The starting design is a 126-residue nanobody modelled against UDP-N-acetylmuramate-L-alanine ligase from the Parcubacteria group, in a sequence that may cover just one domain.

Target: MYDDYAHHPTAIRKTLEAAREKFPHKKIVVAFHPHLYSRTKSFLNEFAEALSLADHAIVAPIYAAREEPDPEISNHTVADAARSFGGNVEAMDSFDEIRDRLLLEDEGTLIITMGAGDIYKIAEQIAD

Starting nanobody: QVQLVESGGGLVQAGDSLRLSCAASGRTFSKWYMGWFRQALGKEREFVAVISRSGDRTYYTDSVKGRFTISRDNAKNTVYLQMNSLKPEDTAVYYCARLALERVDGSGVFIARYYWGQGTQVTVSS

Computed backbone of the complex, before any changes:
Amino acid sequence: MYDDYAHHPTAIRKTLEAAREKFPHKKIVVAFHPHLYSRTKSFLNEFAEALSLADHAIVAPIYAAREEPDPEISNHTVADAARSFGGNVEAMDSFDEIRDRLLLEDEGTLIITMGAGDIYKIAEQIAD
Amino acid sequence: QVQLVESGGGLVQAGDSLRLSCAASGRTFSKWYMGWFRQALGKEREFVAVISRSGDRTYYTDSVKGRFTISRDNAKNTVYLQMNSLKPEDTAVYYCARLALERVDGSGVFIARYYWGQGTQVTVSS
């Protein structure tokens, strides 16, 4: 139940608002791992809008859990929708590429991982 | 403690090659992303190249693609920058860096943190 809330767009928006208050001068990059095709589809515009609040966002491949894949929705669908809100959002299909991309951020950038646990784990691997 | 020591800089003529080395003192070097940056007089430090932990992925700034090659030897705790076809505009202090994330709080939040070497001067005359 808590896990369902943590994967909702409201959690993204609240996290980004809190980060802006705590670190008003830092660039904020979000790496987001969507959980479930059905949730991502149901909240597509809300996710897109929330992710657009970051200075840059990367959307990892949707974690299906036990769902069948839905060809109408993907991390690319989310990124496209976010760009229509004016967001700086891209999709990446490889967790290795996402990890590399996070490390190419300028020193002092705030990096926030949200969603399914795999995105946190790849950031943890390069944490000091 | 992490220490990075660059070597191999010098004065060369345009068209020459140089190989920079960066020796690291650290038990977990094989887990580090490493990079090279440079700073020309009067300019901000700029990204040159980055190499992944195993060396299988590399990234370069556009102005050095095809001329510079970053590599690593995890057994020797060393990162290299092979610089071919050097140009006067490559003149700069070259810095080795470890690129990492610093954990900010409990979970999910990090800050990009670099650990810098002291730099080695490369001067390319016409």

Numbering runs sequentially along each chain, without an antibody scheme. All structures and effects on binding are computed, not measured.

The binder's CDR3 pairs backbone to backbone with the target strand G108 to T113. Alongside it, binder Y33, F47, V50, R57 and Y59 cover the target helix bearing D100, L103 and L104. Each step mutates the template, meaning the best design so far.

## Step 1: F110Y+Y114I

What verdict would you give F110Y+Y114I? Neutral: predicted binding is about level, and the template stays.

Binder Y110 keeps the phenylalanine's contacts and adds a hydrogen bond to target E124. Binder I114 still holds target E107 but loses the tyrosine's contacts with E105 and D106, and binder W116 loses its bond to target E107. Gains and losses may cancel.

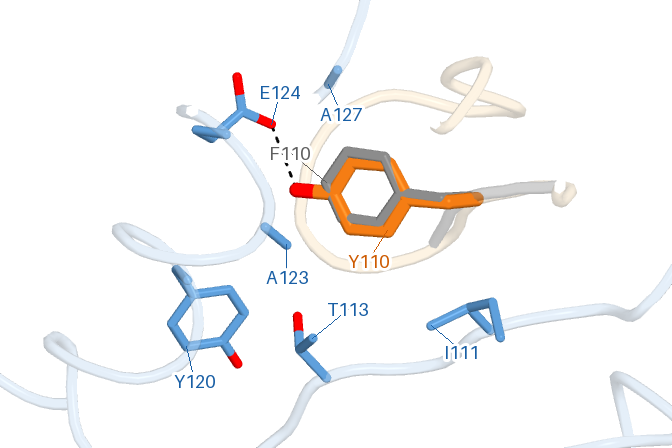
F110Y near target I111, A123, E124 and A127, with the old side chain gray, the new one orange and target residues blue. Only one of the repeated predictions is pictured each time, with dashes for its possible hydrogen bonds; the text goes by what most predictions agree on, which may be fewer bonds.

## Step 2: Y33K+F110W

Is Y33K+F110W likely to reinforce the interaction? No, it is predicted to undermine it severely.

Binder Y33 lies against target R99, D100 and L103, whereas lysine finds no lasting partner. Binder W110 keeps its backbone bond but leaves target A127. The nanobody shifts, losing contacts with target L104 and the salt bridge to D100. Either mutation could be responsible.

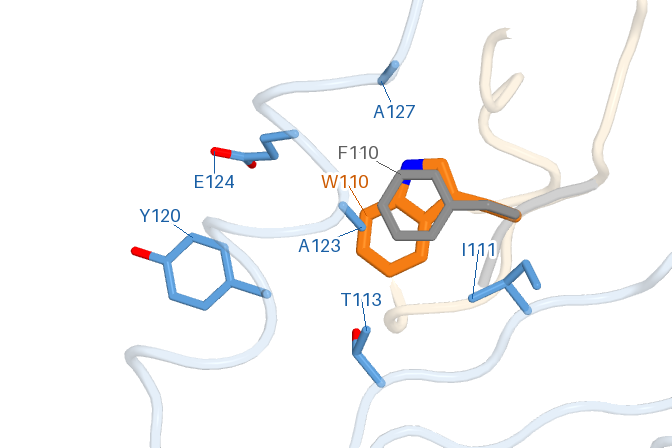
F110W beside target I111, A123 and A127.

## Step 3: I111E

True or false: I111E would boost affinity. False; predicted affinity hardly moves, so the mutation is not kept.

Like the isoleucine, binder E111 touches target G108, and it adds a salt bridge to target K26. The cost of drawing both charges away from water may offset their attraction.

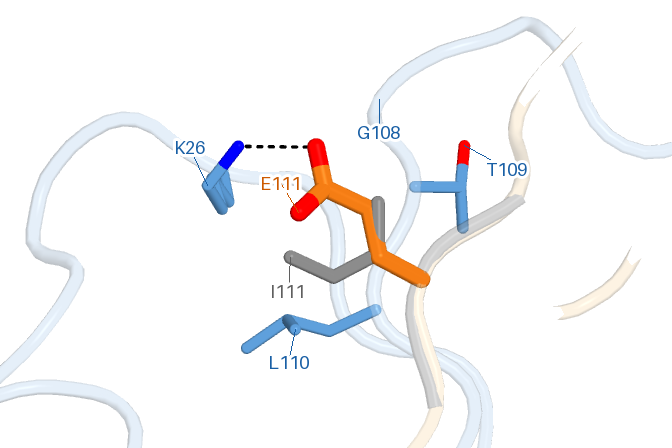
I111E with target K26, G108 and L110.

## Step 4: G106Y+G108S

What would you expect G106Y+G108S to do to binding, if anything? The prediction is that it weakens it.

Binder position 106 makes no stable contact with either side chain. Binder S108 reaches target Y120 and stays paired with T113, but loses part of the glycine's hydrogen bonding there. The loop may need a shape that favours glycine at one or both positions.

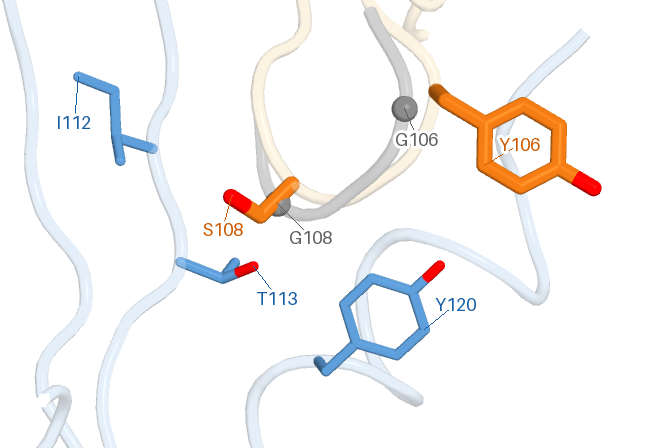
G106Y+G108S with target I112, T113 and Y120.

## Step 5: A112Y

Which word describes the binding consequence of A112Y? Decline, and the computed drop is large.

Binder Y112 keeps the alanine's backbone bonds to target G108 and T109 and reaches L103 and E105. However, binder Y33 releases target D100, and binder V50 leaves target L104. The bulky ring probably fits only by disturbing the hold on the helix.

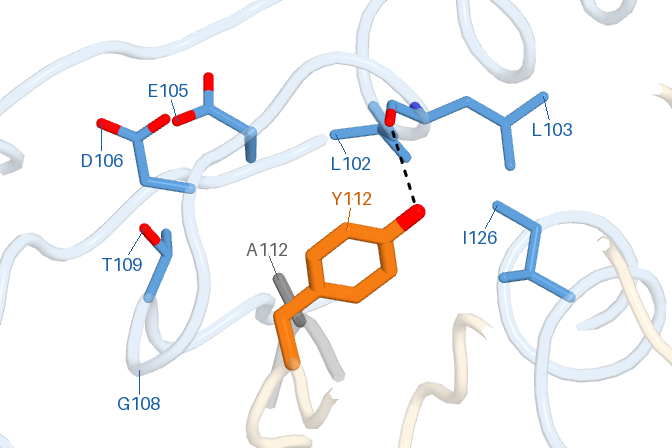
A112Y among target L103, E105, G108 and T109.

## Step 6: V50T+D105R

Does V50T+D105R favour or disfavour binding? It strongly disfavours predicted binding.

Binder T50 still meets target L104, but brings a polar hydroxyl to a hydrophobic contact. Binder position 105 reverses its charge without engaging the target before or after. Binder Y33 and Y59 lose their hydrogen bonds to target D100, which cannot be traced to either mutation alone.

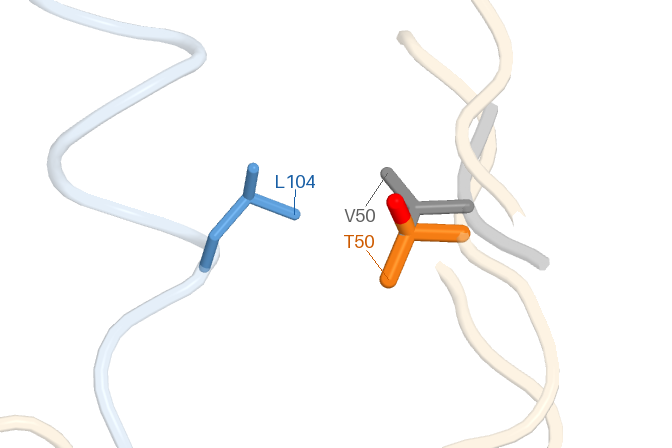
V50T next to target L104.

## Step 7: A112V

What is your verdict on A112V? Favourable: predicted binding goes up, and this becomes the template.

Binder V112 retains the backbone bonds to target G108 and T109 while nestling against E105, D106, E107, T109 and I111. Binder L101 and R103 also gain contact with target A127. Valine seems to fill space that alanine leaves empty, without the disruption seen with tyrosine.

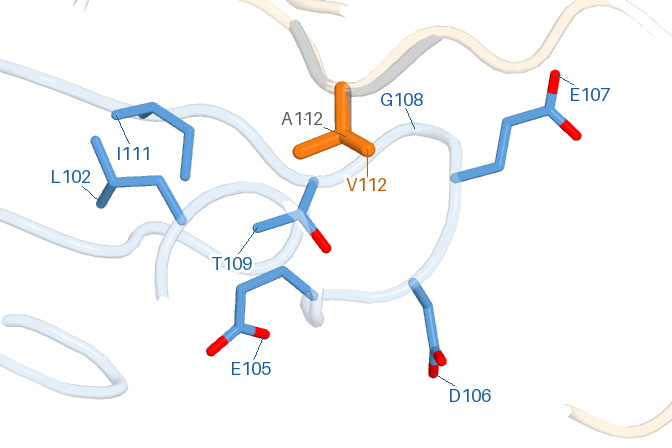
A112V among target E105, D106, E107, T109 and I111.

## Step 8: R57K+L99Q

Is the interaction likely to be reinforced by R57K+L99Q? No, the modelled interaction is much weaker.

Binder R57 forms a salt bridge with target D100, which the shorter lysine only grazes despite having the same charge. Binder Q99 stays against target L103 and bonds to its backbone, but puts a polar group where leucine offered a hydrophobic one. Both changes could contribute.

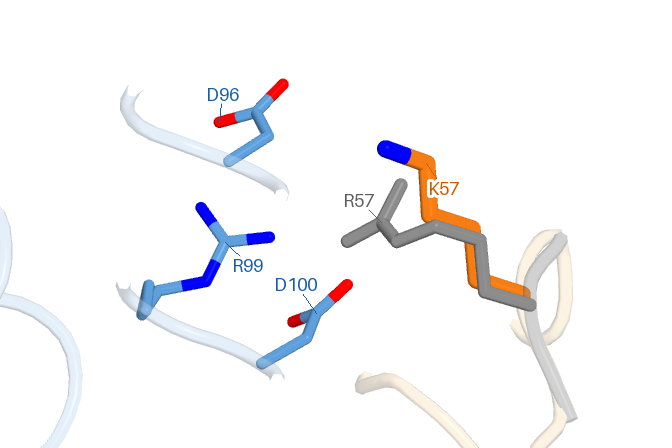
R57K with target D96, R99 and D100.

## Step 9: S52Y+Y59T

True or false: S52Y+Y59T would raise affinity. False; predicted affinity falls sharply.

Binder S52 only brushes target D100, whereas tyrosine bonds to it and to the D96 backbone, and leans on R99 and L103. Binder T59 still bonds to target D100 but no longer reaches L104. Binder Y33 and V50 also lose helix contacts, so the new interactions may displace more valuable ones.

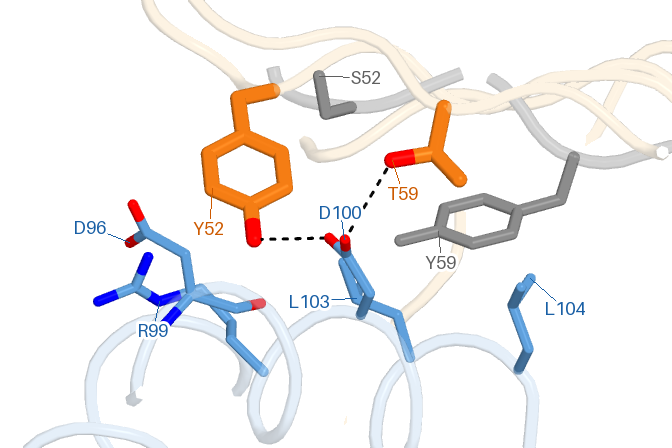
S52Y+Y59T with target D96, R99, D100, L103 and L104.

## Step 10: L101R

What do you expect from L101R? It is predicted to weaken binding greatly.

Binder L101 sits among the hydrophobic target residues L103, A123, I126 and A127. Arginine bonds to the backbone of target L102 and L103 but gives up A123 and A127, while binder Y33 loses target D100 and I126. A long, charged side chain appears poorly suited to this patch.

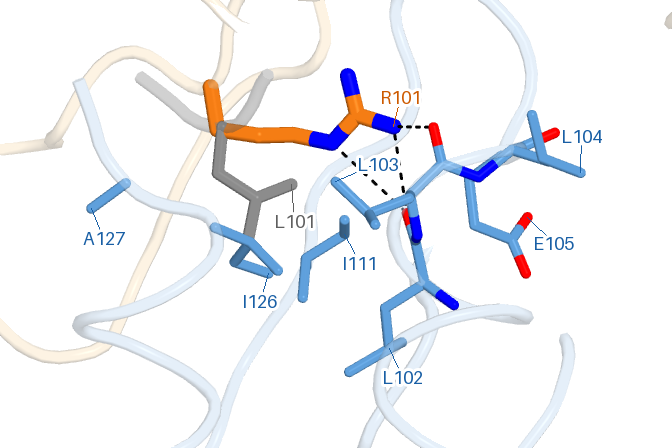
L101R among target L102, L103, I126 and A127.

## Step 11: L99V+I111N

What does L99V+I111N bring? Decline in predicted binding.

Binder V99 touches target L103, as leucine does. Binder N111 trades the isoleucine's contacts with target G108 and L110 for a hydrogen bond to K26, and binder F110 slips off target T113. Both mutations remove hydrophobic surface, which may explain the loss.

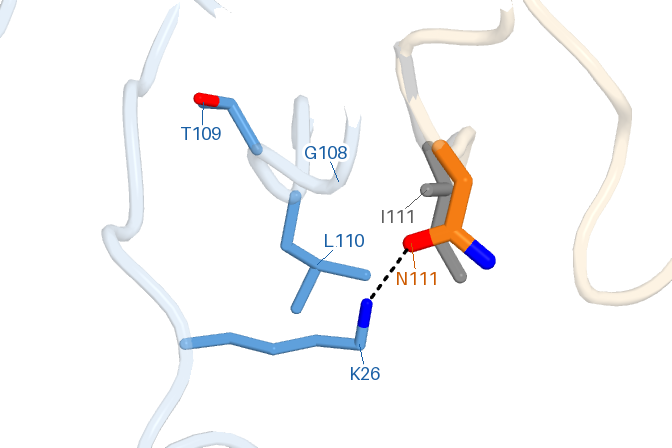
I111N with target K26, G108 and L110.

## Step 12: S52G

Would you say S52G favours or disfavours binding? The prediction is that it disfavours it.

The binder's serine lightly touches target D100, and glycine loses even that. So faint a contact does not readily explain the result, though glycine might make CDR2 more flexible.

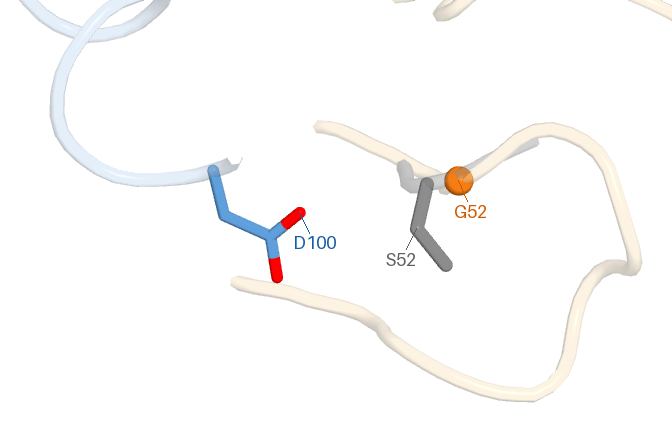
S52G near target D100.

## Step 13: Y59E+L101Y

How would you judge Y59E+L101Y? Unfavourable: computed binding drops a long way.

Binder E59 stays on target L104 but loses the hydrogen bond to D100, a fellow acid. Binder Y101 reaches target I111 and the L103 backbone while giving up A123 and A127. Binder Y33 again releases target D100. Charge repulsion, excess bulk or both could be at work.

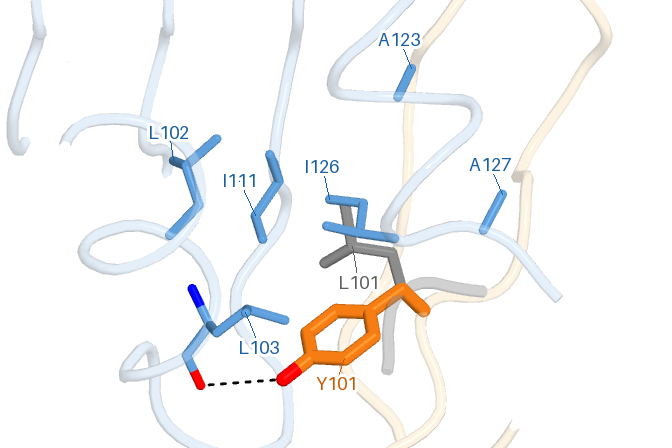
L101Y among target L103, I111, A123, I126 and A127.

## Step 14: R98N

Is R98N likely to strengthen the interaction? No, it is predicted to undermine it.

Binder R98 forms a salt bridge with target D128, while the short, neutral asparagine makes no persistent contact. Binder R103 also loses its bond to the target D128 backbone. As this mutation comes alone, it suggests that the charge pair is useful.

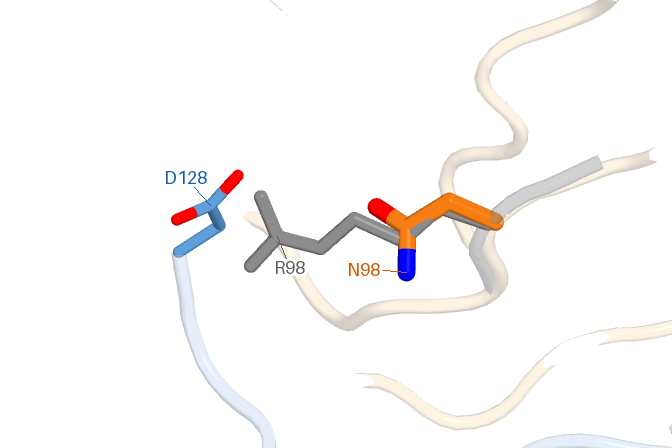
R98N near target D128.

## Step 15: R103Y+Y114W

True or false: R103Y+Y114W would increase affinity. False; modelled affinity is far lower.

Tyrosine at binder position 103 loses the arginine's salt bridge to target E124 and its contacts with A127 and D128. Binder W114 stays against target E107 but drops the bond to the E105 backbone, and binder W116 loses its bond to target E107. The missing arginine is a plausible cause, though it is not tested alone.

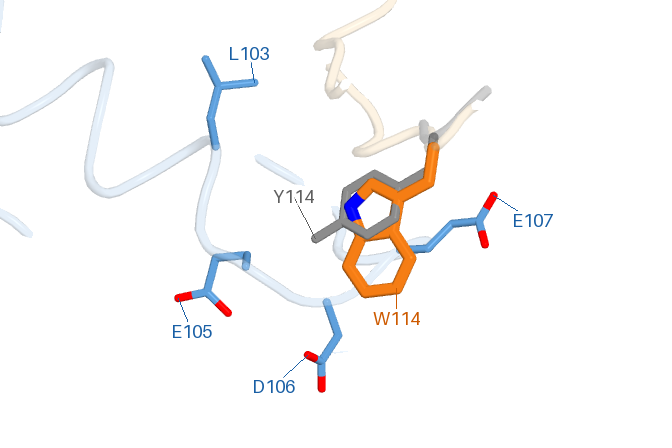
Y114W beside target E105, D106 and E107.

## Step 16: R53W+Y114F

What, if anything, would R53W+Y114F do to binding? It is predicted to strengthen it, and both mutations join the template.

Binder R53 sits close to another positive charge, target R99. Tryptophan removes that pairing and rests against target R99, Q125 and I126. Binder F114 keeps its hold on target E107 but lacks the hydroxyl that bonds to E105. The contacts hint at a benefit from tryptophan, but the gain belongs to the pair.

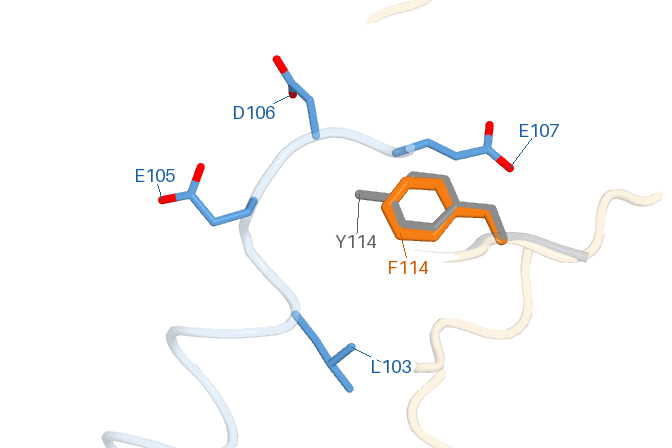
Y114F beside target E105, D106 and E107.

## Step 17: L99Y+F110Y

What verdict sums up L99Y+F110Y? Decline, and a steep one, in predicted binding.

Binder Y99 contacts target L103 just as leucine does. Binder Y110 keeps its backbone bond but loses the phenylalanine's contacts with target T113 and Y120. Since F110Y was part of a neutral pair in step 1, crowding at binder position 99 is a reasonable suspect, although the template has since changed.

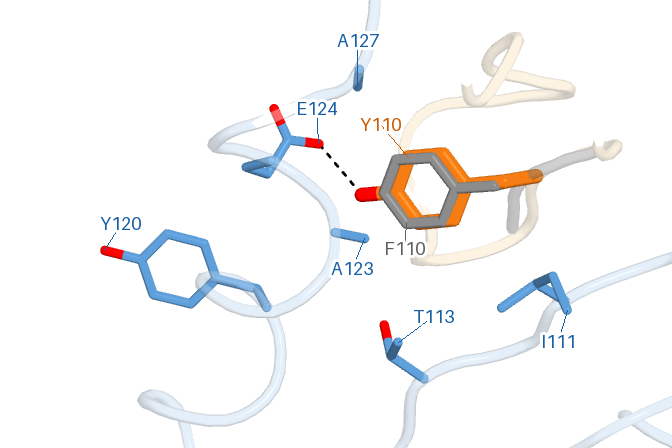
F110Y among target I111, T113, Y120, A123 and A127.

## Step 18: Y115F

Does Y115F favour or disfavour binding? It is predicted to do neither, and the template stays.

Binder F115 still lies against target D128 but cannot form the tyrosine's hydrogen bond to it. That bond apparently contributes little.

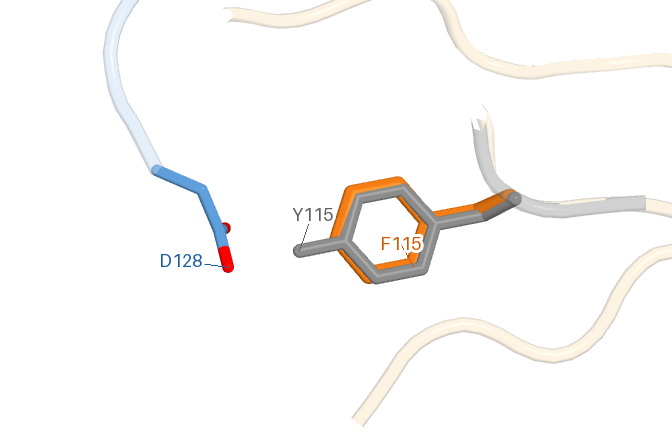
Y115F next to target D128.

## The final design

The best design is the template from step 16, carrying R53W+A112V+Y114F. Its predicted binding is far better than that of the start, and its interface is modelled with confidence.

Final nanobody: QVQLVESGGGLVQAGDSLRLSCAASGRTFSKWYMGWFRQALGKEREFVAVISWSGDRTYYTDSVKGRFTISRDNAKNTVYLQMNSLKPEDTAVYYCARLALERVDGSGVFIVRFYWGQGTQVTVSS

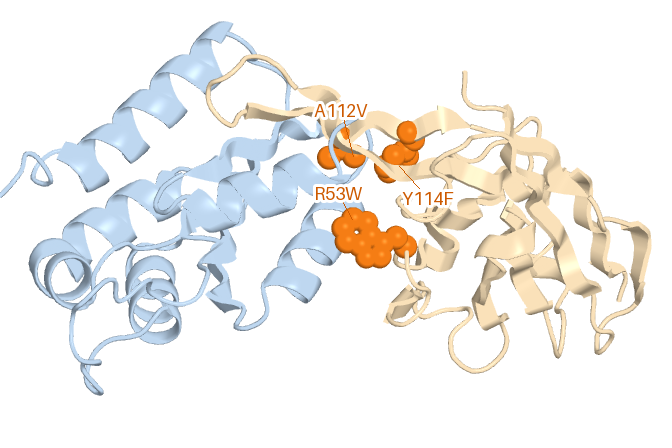
The whole final complex, with the target pale blue, the binder pale orange and the side chains changed by R53W+A112V+Y114F as orange spheres.

## What this target wants

The predictions favour a CDR3 that pairs with the target strand through binder G108, F110 and V112. Position 112 gives the clearest lesson in size: valine does better than alanine, and tyrosine much worse. The neighbouring hydrophobic patch suits leucine at binder position 101, and probably at 99.

On the target helix, they favour binder Y33, R57 and Y59 bonded to target D100, with binder F47, V50 and Y59 covering target L104. Every variant that loses the bond from binder Y33 to target D100 fares much worse. Arginines at binder positions 98 and 103 complement target D128 and E124, and binder W53 and F114 are favoured as a pair. The binder tolerates glutamate at 111 and phenylalanine at 115.

The predictions argue against arginine at binder position 101, glycine at 52, removing the arginine at 98, and replacing the glycines at 106 and 108 together. Above all, they discourage large side chains that win new contacts while loosening the hold on target D100 and L104.